# Editing a nanobody against a phage helix-turn-helix domain

The target is a helix-turn-helix DNA binding domain protein from an unclassified member of the Caudoviricetes, and the sequence may be just one domain of it. The binder is a 122-residue nanobody (VHH).

Target sequence: MTGESVITDEQLDEWEAQNVHRGNKAAAPILRELTPEQRTVAVAEAHTRMNLSAGWNYSGAVWQAVQDLKAGRTPCLDAAADYRKRENERTGR

Starting nanobody: QVQLVESGGGSVQAGGSLRLSCAASGSTSSILQIGWYRQAPGKQRELVAAIMPFGLLDYADFVKGRFTISRDNAKNTVYLQMNSLKPEDTAVYYCKAEAPDEEDDDDHEDYWGQGTQVTVSS

Structure prediction before any mutation:
């Protein structure tokens, strides 16, 4: 994830207004607790978690990302980065 | 449920441009993420560009500013503007959306289009 913009209050409002799925919609208020920069990190962490394991709804993944950020952690992003590092060493990249 | 239809593929000389379109229909207001993947013969399908939740953009490293993903919400259509095309960009390009499989279901699934061929000649 490079070159991402921040997630503003306006973007949260638009998401909440446009998304009809209750679980997707509920992510916006959860992110409101964070700064715009932290929201970008939380969204990336949540999406990575959903890619790594089945059974997560979006608001649940976002909630977990917020808790992890408050603890100074991004376990799913760290795991994805570690995997890429090992793949790069294996292929000489 | 989401249906995706790609268009805009074709043949072009190296250095040329193409614009791919992905028209989404169905439960489009429940889409979390939508974007483009490609698959060349004998290779695995790989991310090209995606629009993530809240409008964040994700580009693969090989894009290096040559491609731009964008969205027209009024038309439920996602675009991939591809410039400075190279022979190594030759592949089938697929549109993918991540969305719940039912309106009241919390689980998300991947929905894929049929793919559109892009061929770049030397």

The target site combines helical residues, including L12, W15, N24, V43, H47, M50 and Y58, with loop residues such as I7, H21 and N57. All three of the nanobody's binding loops, CDR1, CDR2 and CDR3, reach it. Numbering runs sequentially along each chain and follows no antibody scheme.

Every structure and binding effect described here is predicted by computation, and none is measured. Each round edits the reference, the best nanobody so far, and is compared with it.

## Round 1

The starting design receives L32E in CDR1, F54W in CDR2 and D106G in CDR3, and the modelled interaction gets much weaker. No reliable pose emerges. In the reference, binder L32 rests against target W15, N24, M50 and Y58, while binder F54 sits among target I7, L12, W15, L31, V43 and Y58. A charge on the first patch or a larger ring in the second could be costly, as could losing binder D106's contact with target N57.

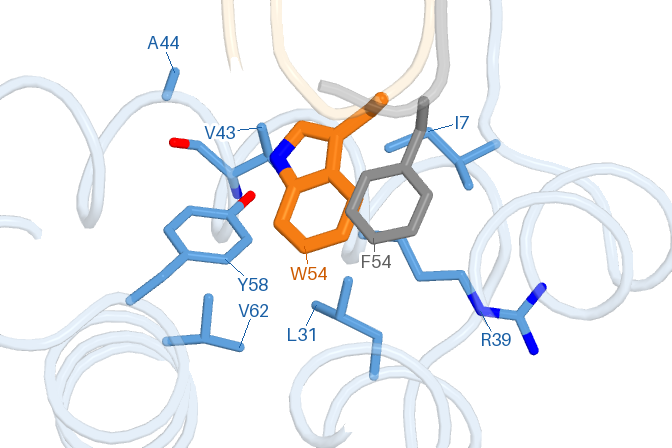
F54W overlaid on the reference pose near target I7, L31, V43 and Y58, with the old side chain gray, the new one orange and target residues blue. Throughout, dashed lines are the polar contacts of just the one model drawn; the text follows the consensus of the predictions, so the two can differ.

## Round 2

Two CDR3 edits, E98Y and H108T, weaken the modelled interaction. The tyrosine gains packing on target M50, but the short threonine gives up the histidine's hydrogen bond to target N24 and only grazes M50. Binder L32 also loses M50, so the new ring may be displacing useful contacts as it makes its own.

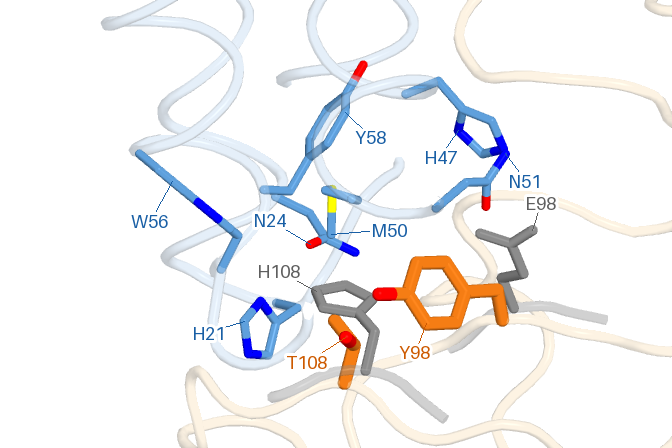
H108T and E98Y beside target N24, H47, M50 and W56.

## Round 3

With L56F in CDR2 and E102K and D107R in CDR3, the modelled interaction is weaker. Binder L56 lies across target E4, I7, T40 and V43, whereas phenylalanine keeps only T40, suggesting that a flat ring fits less well than a branched chain. The two acidic residues hardly reach the target, and their basic replacements find no lasting partner.

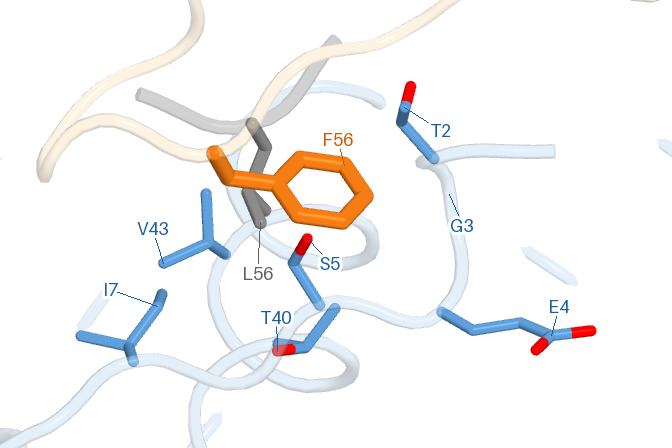
L56F with target E4, I7, T40 and V43.

## Round 4

S30R in CDR1, L56F and D107E leave the modelled interaction far weaker. There is no dependable pose to inspect. Binder S30 bonds to target N24 through its backbone, which arginine could also do, and D107E keeps the charge of a peripheral residue. L56F is a plausible suspect after round 3, although the larger drop remains unexplained.

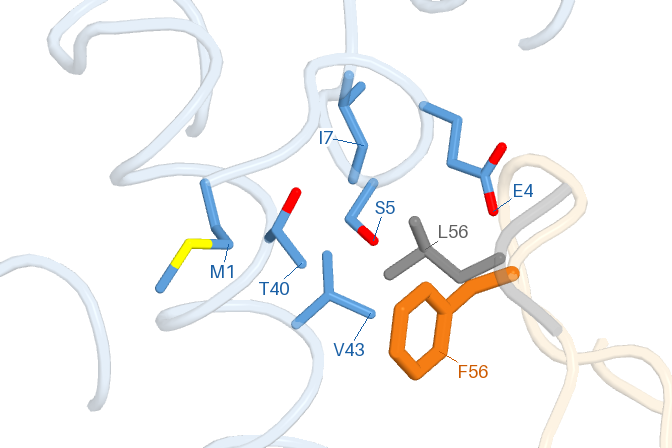
L56F near target M1, E4, I7, T40 and V43.

## Round 5

Pairing L32H with L56K weakens the modelled interaction sharply. The nanobody has no well-defined placement. Both leucines cover largely nonpolar surface, around target W15 and M50 for the first and target I7 and V43 for the second. A polar ring and a charged amine probably suit those surfaces poorly, though their effects cannot be separated.

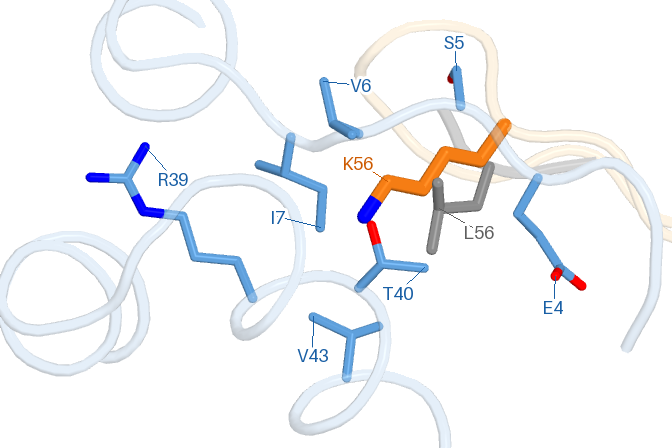
L56K superimposed on the reference pose, with target E4, I7, R39, T40 and V43.

## Round 6

The edits are S30A and L32S in CDR1 and L57Y in CDR2, and the modelled interaction gets weaker. Alanine preserves the backbone bond to target N24, but serine retains only target Y58 from the leucine's broad footprint. The pose shifts, and the new tyrosine packs against target T2 and pairs backbones with it. That gain apparently fails to make up for the lost packing.

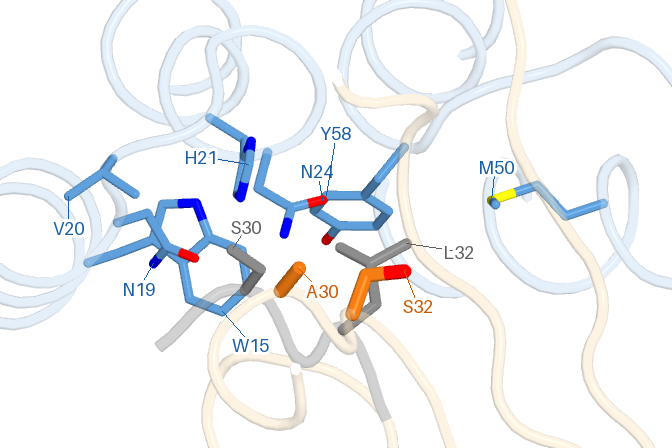
L32S and S30A with target W15, V20, N24, M50 and Y58.

## Round 7

L32W and D105Q together give a weaker modelled interaction. Tryptophan reaches the same target residues as leucine, while the backbone bond from CDR3 position 105 moves from target H21 to N57. Binder S29 loses target V20, and binder P53 loses target V43. The bulky ring may nudge the loops, but these contacts do not establish a cause.

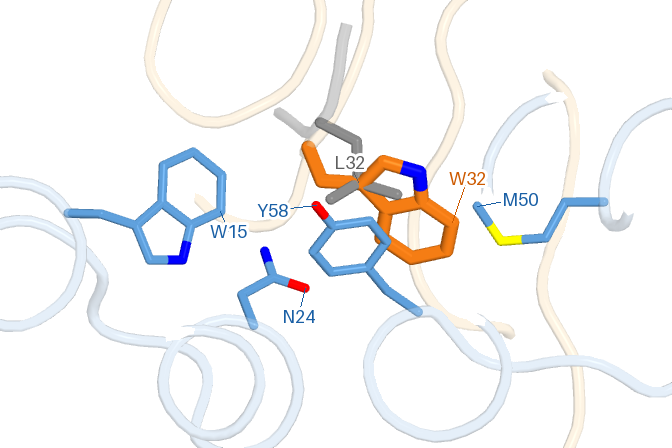
L32W against target W15, N24, M50 and Y58.

## Round 8

After S30N and L32Y, the modelled interaction is about the same, and the reference stays. Asparagine keeps the backbone bond to target N24, and tyrosine covers the leucine's patch, so a ring can be accommodated here. The V20 and V43 contacts lost in round 7 disappear again, perhaps offset this time by additions that include a backbone pairing between binder D106 and target W56.

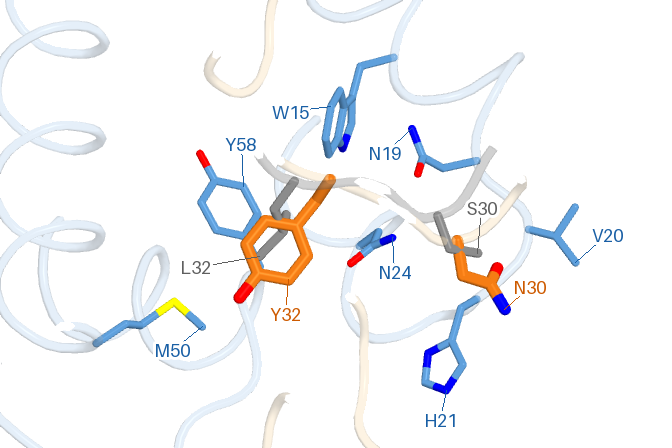
L32Y and S30N near target W15, H21, N24, M50 and Y58.

## Round 9

I31G in CDR1 joins P53L and F54W in CDR2, and the modelled interaction becomes much weaker. No trustworthy pose results. Binder I31 only brushes the target, but P53 packs against target W15, V43 and Y58, right beside binder F54. Enlarging both neighbours may overcrowd this hydrophobic region, and glycine could also loosen CDR1.

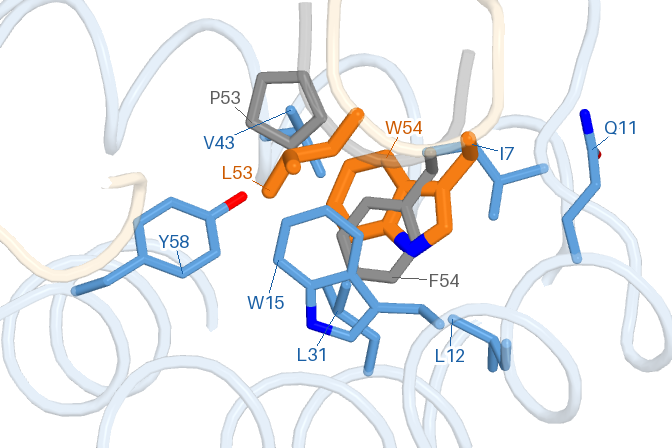
F54W and P53L placed on the reference pose among target I7, L12, W15, L31, V43 and Y58.

## Round 10

L32P, E102D and D106F bring a large weakening of the modelled interaction. The pose is too uncertain to assign contacts. Proline constrains the backbone and lacks leucine's reach toward target W15 and M50, making it a likely contributor. Binder E102 is marginal to the interface, but D106F could also matter, since it puts a hydrophobic ring where aspartate meets target N57.

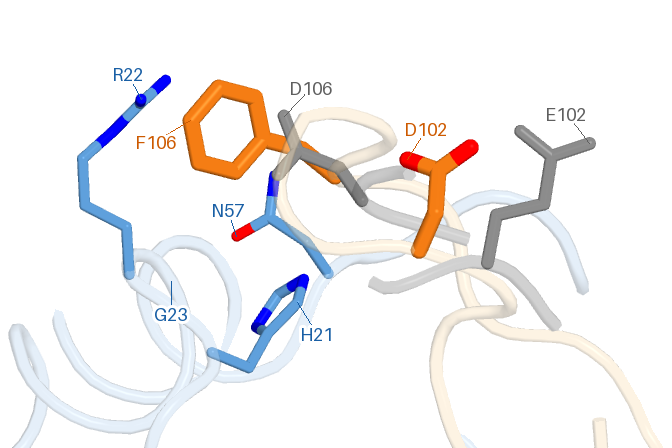
D106F and E102D with target H21, R22, G23 and N57.

## Round 11

With L57T in CDR2 and H108Y in CDR3, the modelled interaction gets stronger, and this variant becomes the reference. Tyrosine keeps the histidine's bond to target N24 and its packing on M50, and extends to target H21, N57 and Y58. Threonine makes no persistent contact, so the wider aromatic footprint is the likelier explanation. In the framework, binder E46 gains a salt bridge to target R93, although the like-charged binder R38 also comes close. Binder S29 lets go of target V20.

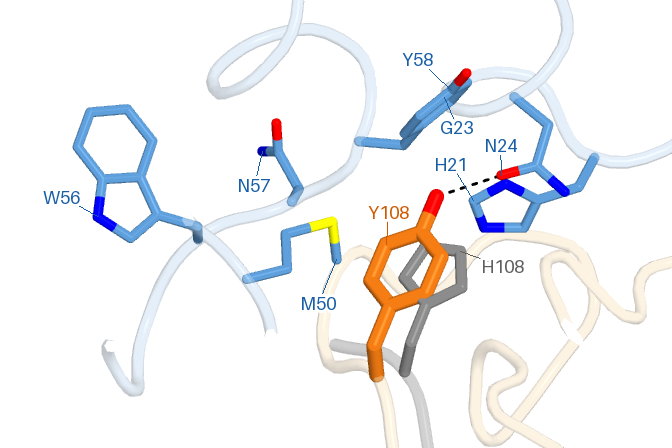
H108Y with target H21, N24, M50, N57 and Y58.

## Round 12

The new reference takes F54Y and L56V in CDR2 and P100H in CDR3, and the modelled interaction is much weaker. No convincing pose is found. The tyrosine hydroxyl may lack a partner among target I7, L12, L31 and V43. Valine also shortens the side chain that meets target T40 and V43, and histidine replaces a proline resting on target H21.

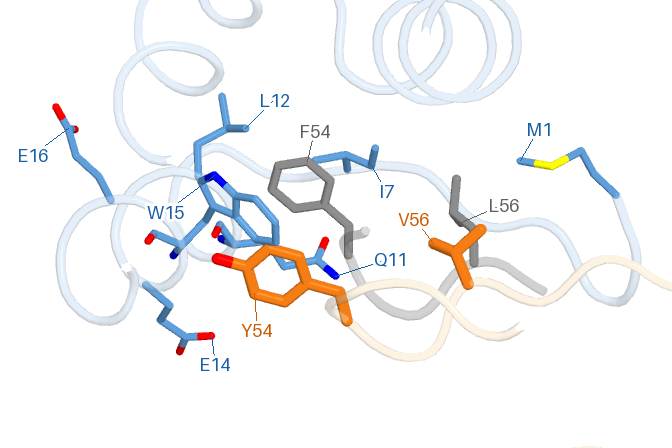
F54Y and L56V laid onto the reference pose near target M1, I7, Q11, L12 and W15.

## Round 13

L32R in CDR1 and D104V in CDR3 greatly weaken the modelled interaction. Arginine still touches target M50 and Y58 but loses W15. Binder Q33 stops packing on target H47, and the salt bridge to target R93 disappears. Position 104 has little contact before or after, which points toward the charge at position 32 as the main problem.

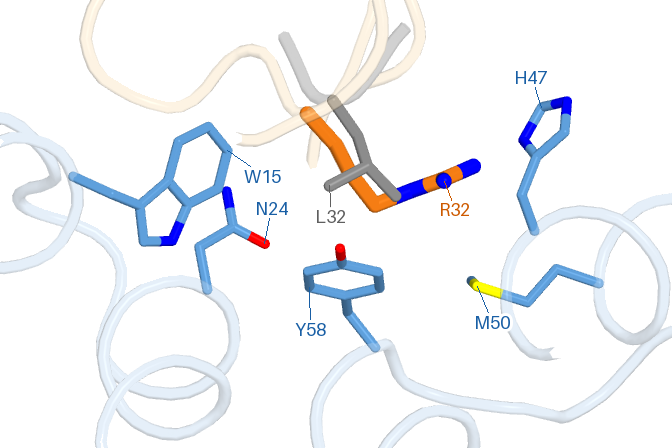
L32R beside target W15, N24, H47, M50 and Y58.

## Round 14

S30N, Y59H and D106E leave the modelled interaction essentially unchanged, and none is carried forward. Asparagine adds packing on target H21 and hydrogen bonds to the backbone of target V20 and H21. Meanwhile, glutamate only skims target N57, and binder Y108 loses target Y58. CDR2 position 59 has no stable contact in either form. The gains and losses may simply cancel.

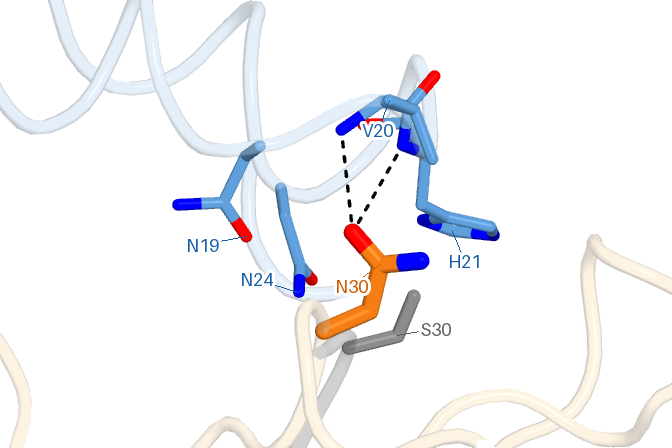
S30N with target N19, V20, H21 and N24.

## Round 15

Combining S30H, F54Y and Y108V makes the modelled interaction far weaker. The variant has no reliable pose. As in round 12, a hydroxyl is added to the ring that sits in the target's hydrophobic cluster. Valine also cannot reproduce the side-chain bond from binder Y108 to target N24, so there is more than one plausible cause.

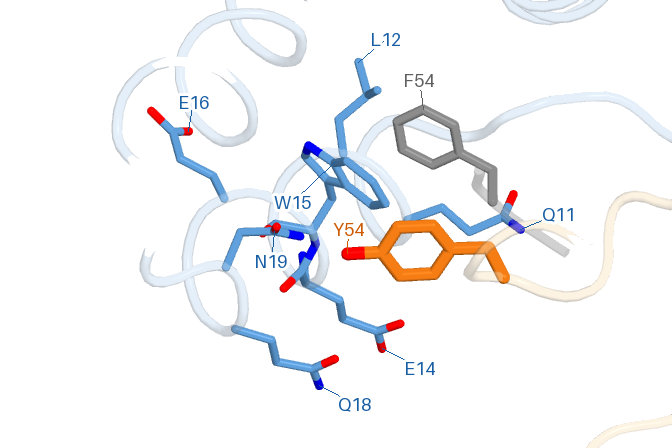
F54Y overlaid on the reference pose beside target Q11, L12, W15 and N19.

## Round 16

S30R in CDR1, M52Y in CDR2 and Y108Q in CDR3 strengthen the modelled interaction, and all three enter the reference. Arginine keeps the backbone bond to target N24 and adds packing on H21. The new tyrosine retains target H47, reaches M1 and hydrogen-bonds to N51, which binder Q33 now bonds to as well.

Glutamine keeps only target M50 from the footprint of binder Y108, so the gains elsewhere probably outweigh that loss. S30R also appears in round 4, a reminder that a combination's outcome says little about any one member.

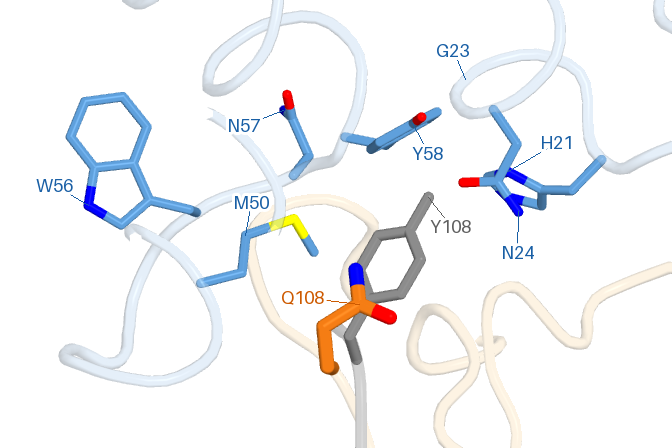
Y108Q with target H21, N24, M50, N57 and Y58.

## Round 17

Y52M and P53S in CDR2, with E98L in CDR3, make the modelled interaction stronger, and the variant takes over as the reference. The restored methionine packs on target M1 and H47 but gives up the bond to N51. Serine keeps the proline's contact with target W15 and adds hydrogen bonds to target H47 and Y58, using both its hydroxyl and its backbone. Leucine replaces a barely engaged glutamate and packs on target M50.

Both new matches make chemical sense, though neither is tested alone. Since the tyrosine in round 2 also reaches M50, merely touching it from position 98 does not ensure a gain.

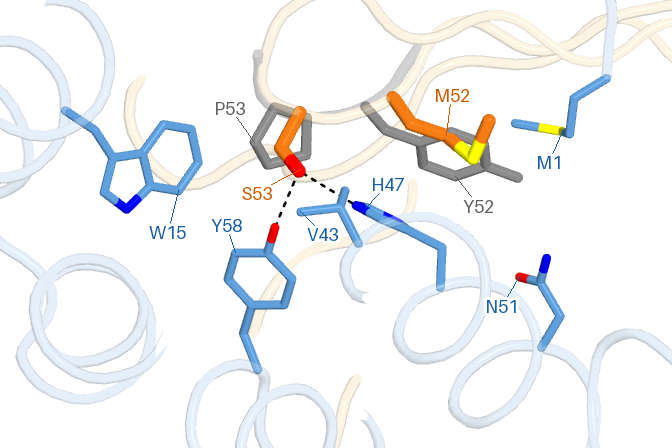
P53S and Y52M among target M1, W15, H47, N51 and Y58.

## Round 18

With L32F and Q33H in CDR1 and D106Y in CDR3, the modelled interaction gets much weaker. The pose shifts. Phenylalanine leaves the leucine's patch for target H47 and N51, the residues that binder Q33 bonds to in the reference, and histidine moves to target M50 and A54. The new tyrosine abandons target W56 and N57 for I7, W15 and Y58, while binder R30 loses target H21 and N24. The new contacts seem to be a poor trade for the established network.

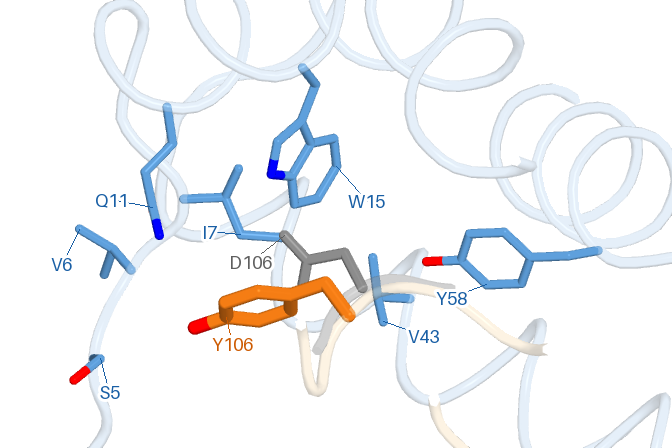
D106Y with the old binder laid onto the new pose, near target I7, Q11, W15, V43 and Y58.

## Round 19

L32F in CDR1, together with D58Q and Y59K in CDR2, produces a far weaker modelled interaction. Phenylalanine holds target W15, M50 and Y58 but exchanges N24 for H47. Glutamine bonds to target T48 and N51 in place of the aspartate's salt bridge to target R84, and lysine loses the tyrosine's packing on target T2. Binder D61 picks up R84, but binder E46 loses target R93. The loss may therefore arise along this edge as well as at position 32.

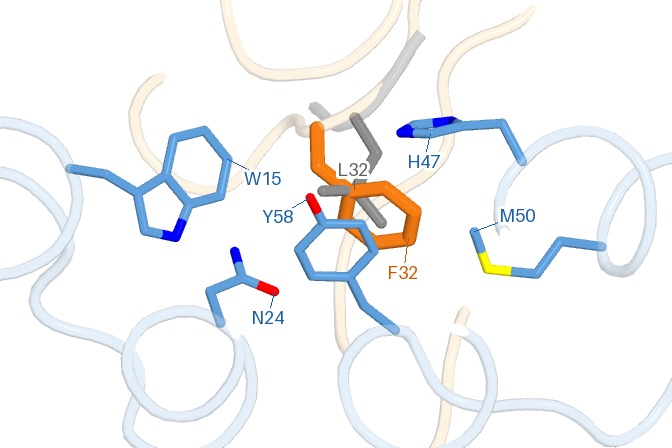
L32F with target W15, N24, H47, M50 and Y58.

## The resulting design

The round 17 variant is the best overall. It differs from the start by S30R, P53S, L57T, E98L and H108Q. Its modelled interaction is much stronger than the starting design's, and its interface is predicted with confidence.

Final nanobody: QVQLVESGGGSVQAGGSLRLSCAASGSTSRILQIGWYRQAPGKQRELVAAIMSFGLTDYADFVKGRFTISRDNAKNTVYLQMNSLKPEDTAVYYCKALAPDEEDDDDQEDYWGQGTQVTVSS

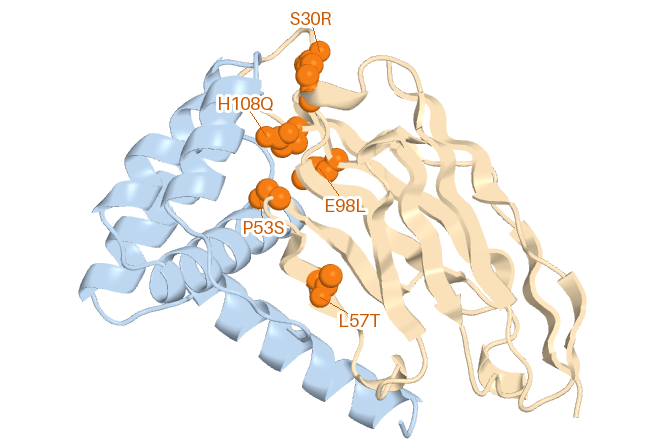
The whole final complex, with the target pale blue, the binder pale orange and side chains that differ from the start as orange spheres.

## What this target wants

The predictions favor a hydrophobic core built on three binder residues: L32 against target W15, M50 and Y58; F54 among target I7, L12, W15, L31 and V43; and L56 across target I7, T40 and V43. Leucine is the safest choice at 32, where only tyrosine appears in a variant that holds level. Every variant that changes 54 or 56 has a weaker modelled interaction, though always with other edits present.

Around this core, the predictions favor a small hydrogen-bonding side chain at binder position 53 for target H47 and Y58, glutamine at 33 for target H47 and N51, and leucine at 98 for target M50. Binder position 30 bonds to target N24 through its backbone and accepts arginine or asparagine. At 108, tyrosine and glutamine both feature in improved designs, whereas the shorter threonine and valine do not. Acidic residues suit the edges, with binder D58 and E46 pairing with target R84 and R93, and binder D106 bonding to target W56 and N57.

The changes to avoid, on these predictions, are charge, proline or a much smaller side chain at binder position 32, a larger or hydroxylated ring at 54, and a ring or charge at 56. Phenylalanine and tryptophan at 32 also appear only in poorer designs. The better variants all leave the hydrophobic core intact and refine the contacts around it.